The target is ferredoxin.

Target sequence: MTHHISAMINSHPRTANGTGGRLDKEKLADCIAACFECAQTSGACADACLGEDMVSELTTCIRTDLDCADVCAATGAVLSRQTGTNAEIVRATLEACRTACAVCAEECEQHAGMHEHCRICAEACHRCETACADLLATLT

Starting binder: SIAEQIDEVFERLRELSEKQQKIFKKMKAPDSGDYAALAAEFAALEAEREVYRQRLKQLRELYREQNN

This is the structural model for those sequences.
Amino acid sequence: MTHHISAMINSHPRTANGTGGRLDKEKLADCIAACFECAQTSGACADACLGEDMVSELTTCIRTDLDCADVCAATGAVLSRQTGTNAEIVRATLEACRTACAVCAEECEQHAGMHEHCRICAEACHRCETACADLLATLT
Amino acid sequence: SIAEQIDEVFERLRELSEKQQKIFKKMKAPDSGDYAALAAEFAALEAEREVYRQRLKQLRELYREQNN
């Protein structure tokens, strides 16, 4: 996933060979990859939670997973576009994704001792939160 | 660095969670002859994980402030 994302950024007419504003291409690629991975992982975790015998104790986790999945998918899509980028939209989207990932990671960690899918999801959400924070730091 | 500390906390949480999952499987098994001892061990690990979850929350806040 990540190497195709980097290849697309490196071949894009607005970002290839240093044309356009200088954004950290590596941090951008990492964040896009983390967002789509988190979206897939969160959605899968919500579905795995539905399959657990103790599903009634996982309802908050399921809801948080679904919100995180939607926000991360949208963020990955917005970040994948380099034409007509609006800095305010990108910043607001990254802040929302950072928040959704932090909330989801905290919730999934509460269940990580019982459910491996929750542990995996918490790791993906932590990585995505960090990637969003790293990319945000490059936006002055 | 704060990022390195965050990574260390993730690794520790992973280790504790893996221990808890092994205990949980034993607690769910038929004929778990020592359920009370297993539940106590699980709870002790959960308390330890809570310490690291709080540390992670603090580190994430510091990391956001450093990068902003």

All structures and binding outcomes here are predictions of the interface, untested by experiment.

Trial 1 mutates the binder's phenylalanine 24 to tryptophan and phenylalanine 42 to threonine, and the modeled complex suggests much looser binding than at the start. Both phenylalanines rest against target Met114. The variant cannot be placed reliably, so neither mutation can be singled out. The starting design remains the incumbent.

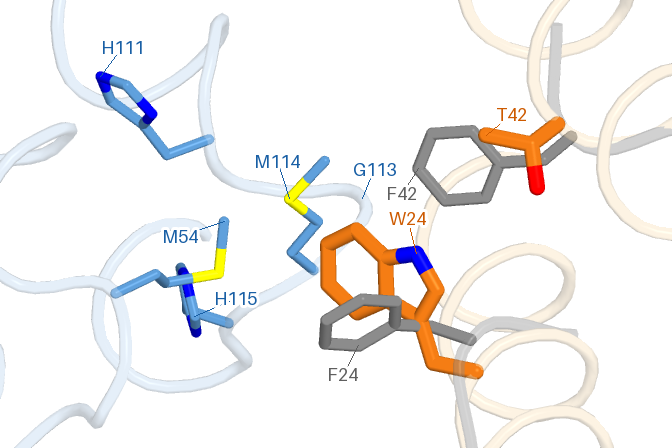
Phenylalanine 24 to tryptophan and phenylalanine 42 to threonine, overlaid on the earlier pose near target Met114, with old side chains gray, new ones orange and target residues blue. These views use one predicted model apiece and draw its polar contacts as dashes; the text counts only contacts that most of the models share.

In trial 2, following arginine 64 to tyrosine, predicted binding is greatly reduced. Binder Arg64 only grazes target Arg98, which does not explain why the variant has no dependable pose. The mutation is dropped.

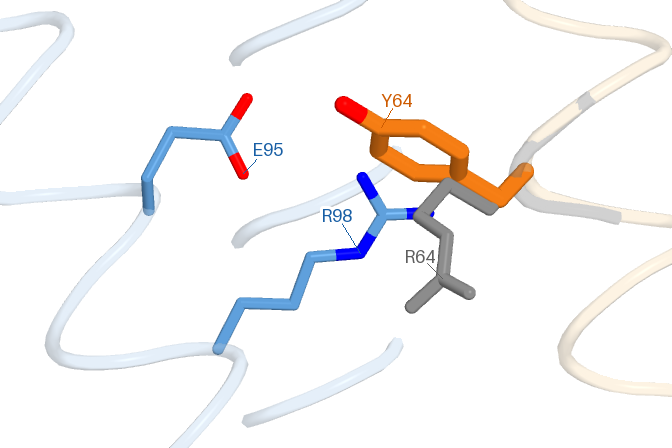
Arginine 64 to tyrosine, overlaid on the earlier pose near target Glu95 and Arg98.

Trial 3 combines alanine 3 to arginine, arginine 14 to valine, phenylalanine 24 to tyrosine and arginine 64 to tyrosine, and the set helps predicted binding. Where Ala3 had no lasting contact, binder Arg3 forms a salt bridge with target Glu129 and a hydrogen bond with Thr130. Position 14 trades target Arg119 for Glu123, and Tyr24 stays against target Met114. Tyr64, unfavorable alone, now lies against target Arg98 and hydrogen-bonds to Glu129, so its effect may depend on context. All four enter the new incumbent.

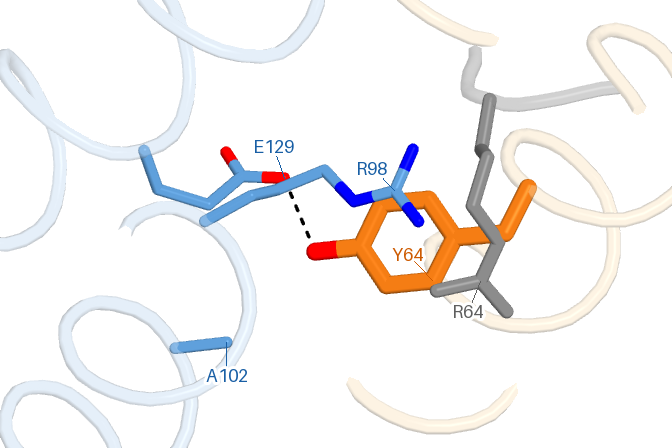
Arginine 64 to tyrosine, with target Arg98, Ala102 and Glu129.

In trial 4, leucine 13 to isoleucine is detrimental to predicted binding. Binder Leu13 packs against target Glu109, while isoleucine makes no steady contact, perhaps because branching nearer the backbone fits less well. Leucine stays.

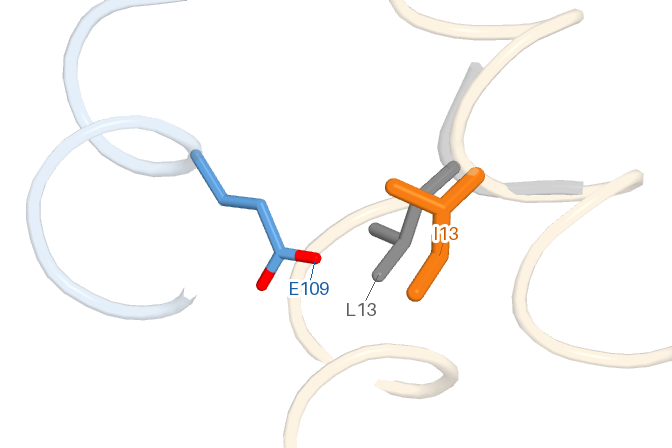
Leucine 13 to isoleucine, beside target Glu109.

Trial 5 adds arginine 3 to serine, valine 14 to histidine, serine 17 to glutamine and tyrosine 63 to lysine, which are expected to make binding much weaker. Position 3 loses target Glu129 and Thr130. Binder His14, Gln17 and Lys63 make polar contacts with target Arg119, Glu116 and Asp134, respectively, but these apparently do not compensate. None is kept.

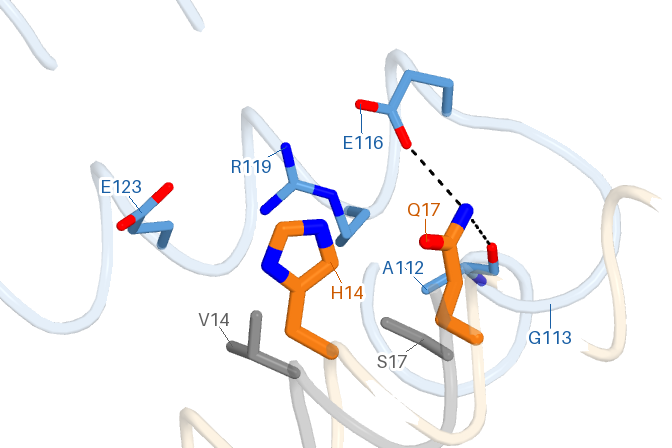
Serine 17 to glutamine and valine 14 to histidine, with target Ala112, Glu116, Arg119 and Glu123.

Trial 6 isolates arginine 3 to serine, and the model suggests looser binding than the incumbent's. The contacts with target Glu129 and Thr130 vanish again, suggesting that this acidic patch suits a long, positive side chain. Arg3 stays.

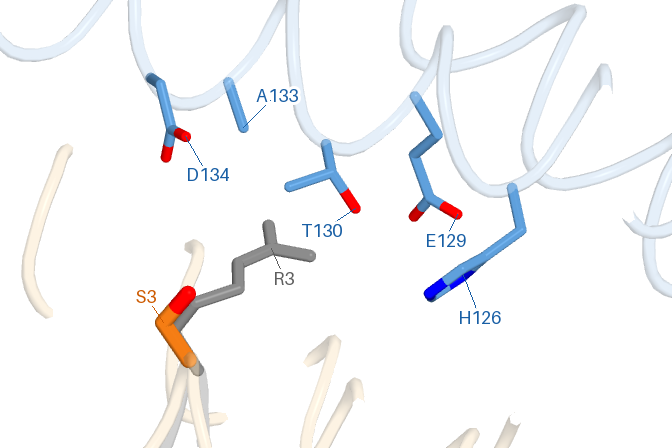
Arginine 3 to serine, with target Glu129, Thr130 and Asp134.

In trial 7, following glutamine 20 to histidine, glutamine 21 to threonine, arginine 49 to asparagine and tyrosine 64 to lysine, computed binding is reduced. Binder His20 and Thr21 still meet target Gly113. However, Asn49 loses the hydrogen bond to the backbone of target Glu109, and Lys64 loses target Arg98 and Glu129. Either loss could contribute, and the incumbent stands.

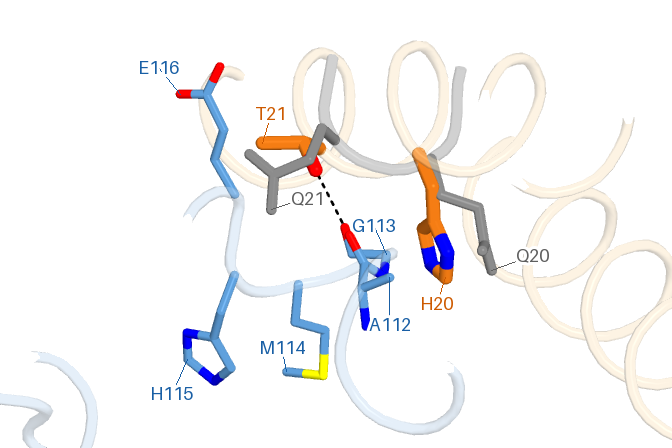
Glutamine 21 to threonine and glutamine 20 to histidine, with target Ala112 through Glu116.

In trial 8, changing arginine 3 to histidine and tyrosine 24 to histidine hurts predicted binding. Binder His24 still touches target Met114, and His3 touches target Thr130, but arginine's salt bridge and hydrogen bond are gone. Shorter and mostly uncharged, histidine may share serine's shortcoming at position 3. Both are dropped.

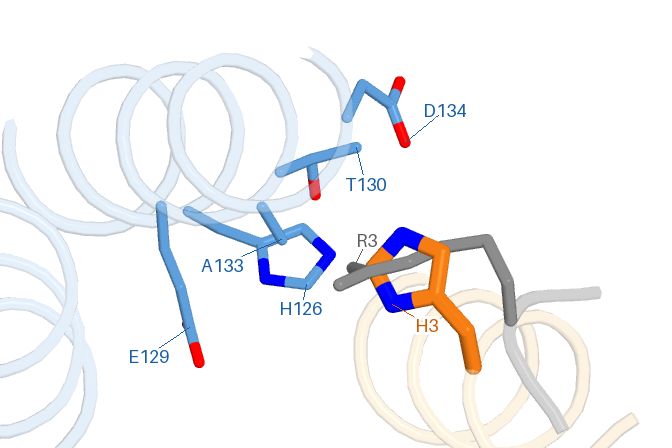
Arginine 3 to histidine, with target Glu129, Thr130 and Asp134.

In trial 9, arginine 53 to methionine is beneficial for predicted binding. Packing shifts from target Gln110 to Glu109, whose side-chain carbons may suit a flexible, nonpolar neighbor. Elsewhere, binder Arg3 switches its salt bridge from target Glu129 to Asp134, and Gln21 gains a hydrogen bond to the backbone of target Ala112. Met53 joins the incumbent.

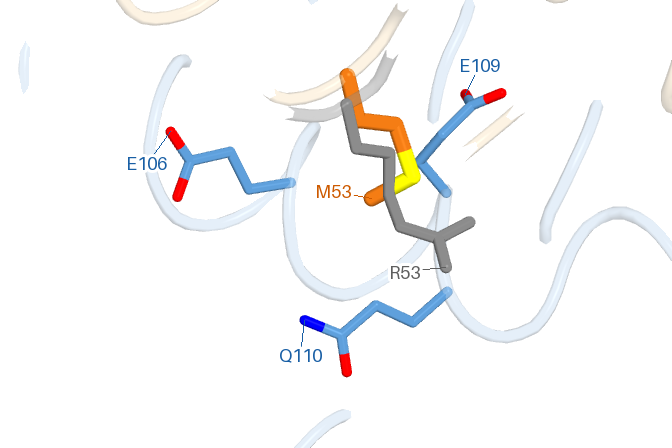
Arginine 53 to methionine, with target Glu106, Glu109 and Gln110.

Trial 10 adds aspartate 7 to histidine and arginine 49 to tyrosine, which are expected to make binding far weaker. No trustworthy pose emerges. Binder Asp7 has no steady partner in the incumbent, whereas Arg49 holds target Glu109 by backbone and charge, making its loss the likelier cause. Neither is kept.

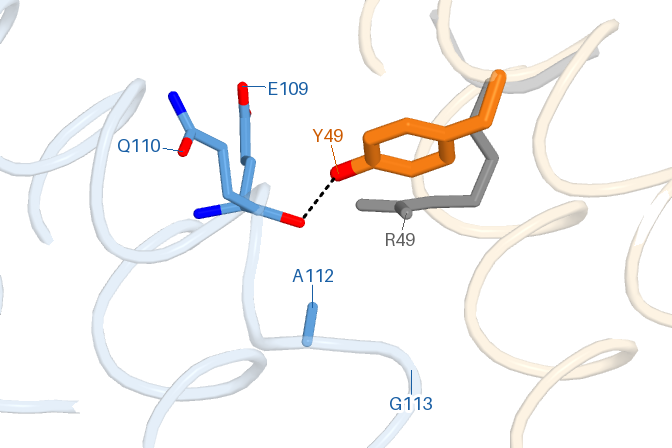
Arginine 49 to tyrosine, with target Glu109, Gln110, Ala112 and Gly113.

Trial 11 mutates valine 14 to arginine and glutamine 54 to alanine, and the modeled complex suggests tighter binding. The restored Arg14 only brushes target Arg119 and Glu123, and position 54 has no steady contact before or after, so direct contacts explain little. Elsewhere, binder Gln21 gains a hydrogen bond to target Glu116, and Met53 reaches target Glu106. Both mutations carry forward.

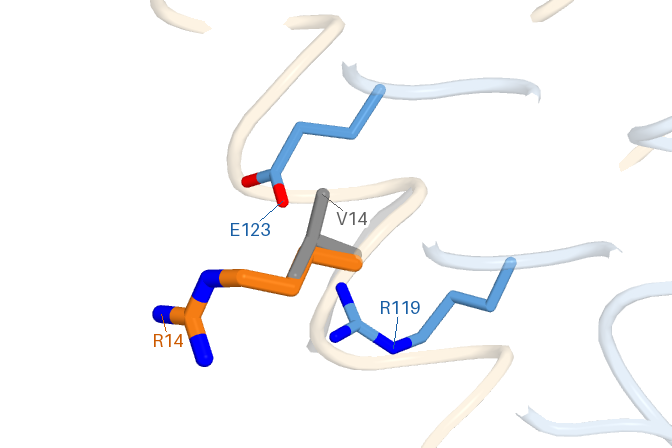
Valine 14 to arginine, with target Arg119 and Glu123.

In trial 12, following leucine 56 to lysine, predicted binding falls sharply. Leucine scarcely meets target His126, while lysine hydrogen-bonds to it and pairs with target Glu129. Yet binder Arg3 and Gln21 lose hydrogen bonds, suggesting that the local gain disturbs the wider fit. Leu56 stays.

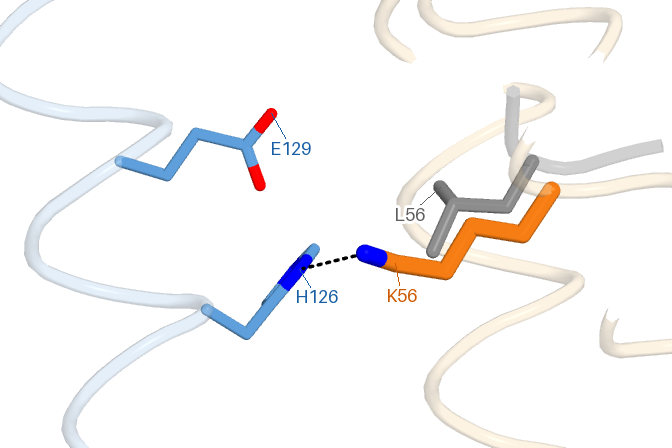
Leucine 56 to lysine, with target His126 and Glu129.

Trial 13 repeats leucine 13 to isoleucine on the current incumbent, and the change badly hurts modeled binding. Contact with target Glu109 becomes marginal, binder Ser17 loses target Ala112, and Gln21 loses target Gly113. The altered shape seems to be felt along the helix, and leucine again stays.

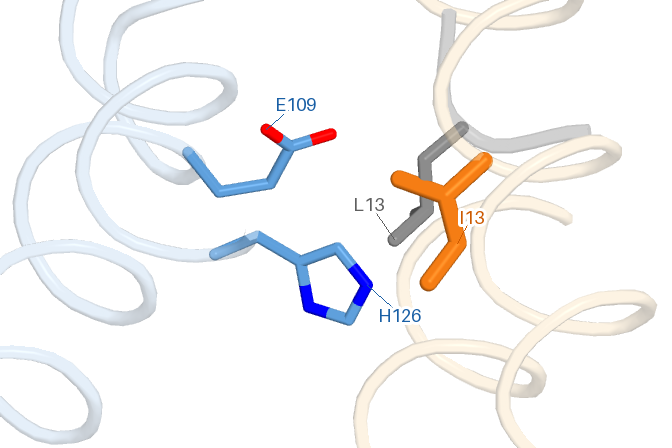
Leucine 13 to isoleucine, with target Glu109 and His126.

In trial 14, leucine 13 to lysine, tyrosine 24 to isoleucine, arginine 49 to lysine and leucine 56 to glutamate are together strongly detrimental to predicted binding. Binder positions 13 and 24 keep their packing partners. Lys49, though still positive, loses the salt bridge and backbone hydrogen bond with target Glu109, hinting that charge alone is insufficient there. The set is dropped.

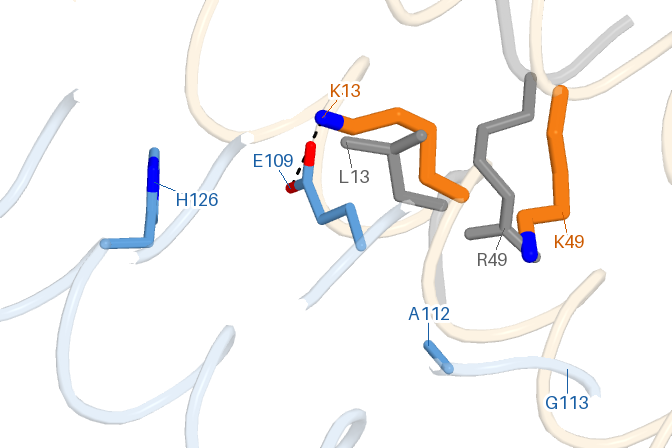
Arginine 49 to lysine and leucine 13 to lysine, with target Glu109, Ala112, Gly113 and His126.

Trial 15 adds glutamate 50 to glutamine, which is expected to make binding much weaker. Previously without a steady partner, position 50 now hydrogen-bonds to target Gln110, while binder Arg49 stops packing against target Glu109. These shifts hardly explain so large a drop. Glu50 stays.

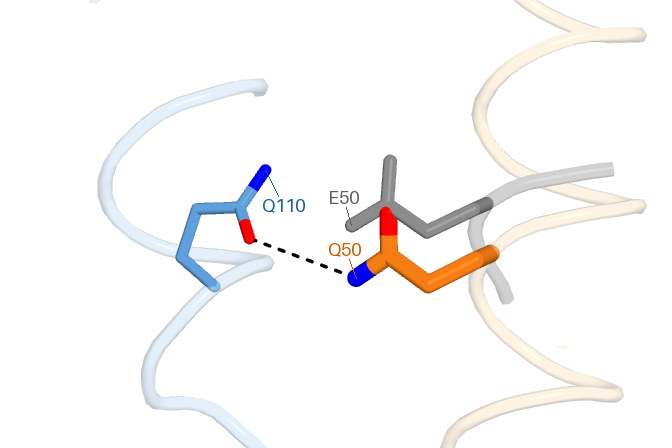
Glutamate 50 to glutamine, beside target Gln110.

Trial 16 mutates serine 17 to glutamine, and the model suggests far looser binding. Binder Ser17 nestles against target Ala112 and Arg119. A longer side chain may crowd this spot, though the variant yields no reliable pose to confirm it. Serine stays.

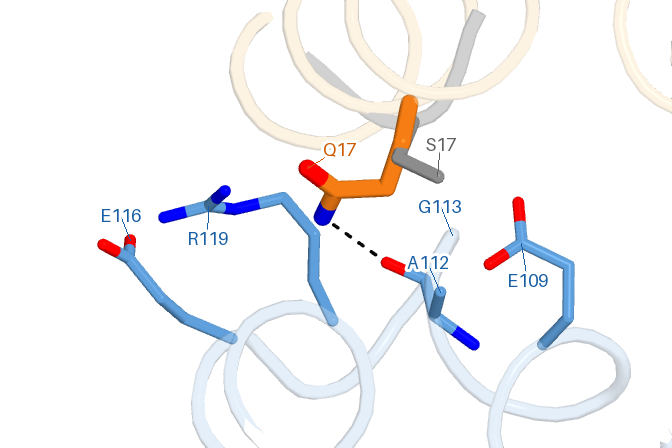
Serine 17 to glutamine, with target Ala112, Glu116 and Arg119.

In trial 17, following glutamate 11 to arginine, leucine 13 to isoleucine, arginine 49 to alanine and tyrosine 52 to phenylalanine, computed binding is greatly reduced. Binder positions 11 and 52 make no steady contact either way. Ala49 gives up target Glu109, while Ile13 still packs there but is already unfavorable alone, so both may contribute. The incumbent stands.

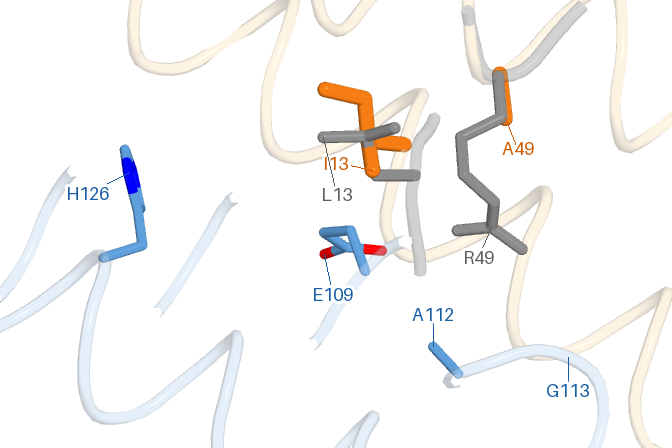
Arginine 49 to alanine and leucine 13 to isoleucine, with target Glu109, Ala112, Gly113 and His126.

The best design comes from trial 11 and is predicted to bind far better than the start, from which it differs by Arg3, Tyr24, Met53, Ala54 and Tyr64.

Final binder: SIREQIDEVFERLRELSEKQQKIYKKMKAPDSGDYAALAAEFAALEAEREVYMARLKQLRELYYEQNN

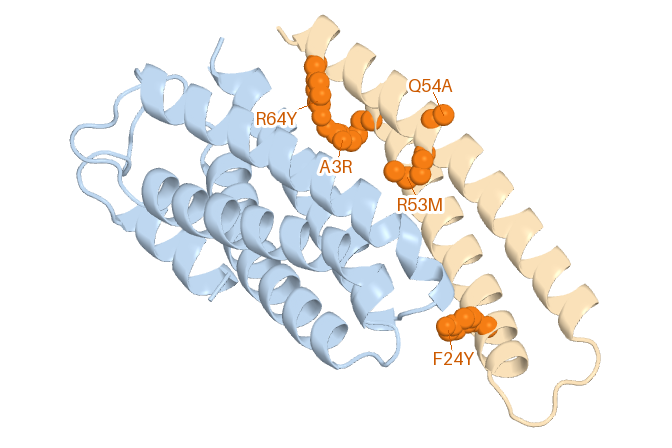
The final complex, with the target pale blue, the binder pale orange and side chains that differ from the start as orange spheres.

The predictions favor a binder that surrounds target Glu109, with leucine at 13 and methionine at 53 for packing, and arginine at 49 to engage both charge and backbone. Along target Ala112 to Glu116, they favor a small serine at 17, a hydrogen-bonding glutamine at 21, and aromatic rings at 24 and 42 against target Met114, although positions 21, 24 and 42 are only varied in combinations. Around target Glu129 to Asp134, they favor a long, positive arginine at 3. In the model it is supported by binder Arg60, Tyr63 and Tyr64, with Phe10 against target His126.

The predictions disfavor isoleucine at 13, glutamine at 17 or 50, lysine at 56, shorter side chains at 3, and every tested combination that replaces Arg49. They also favor preserving the existing fit over adding polar contacts that cost others elsewhere.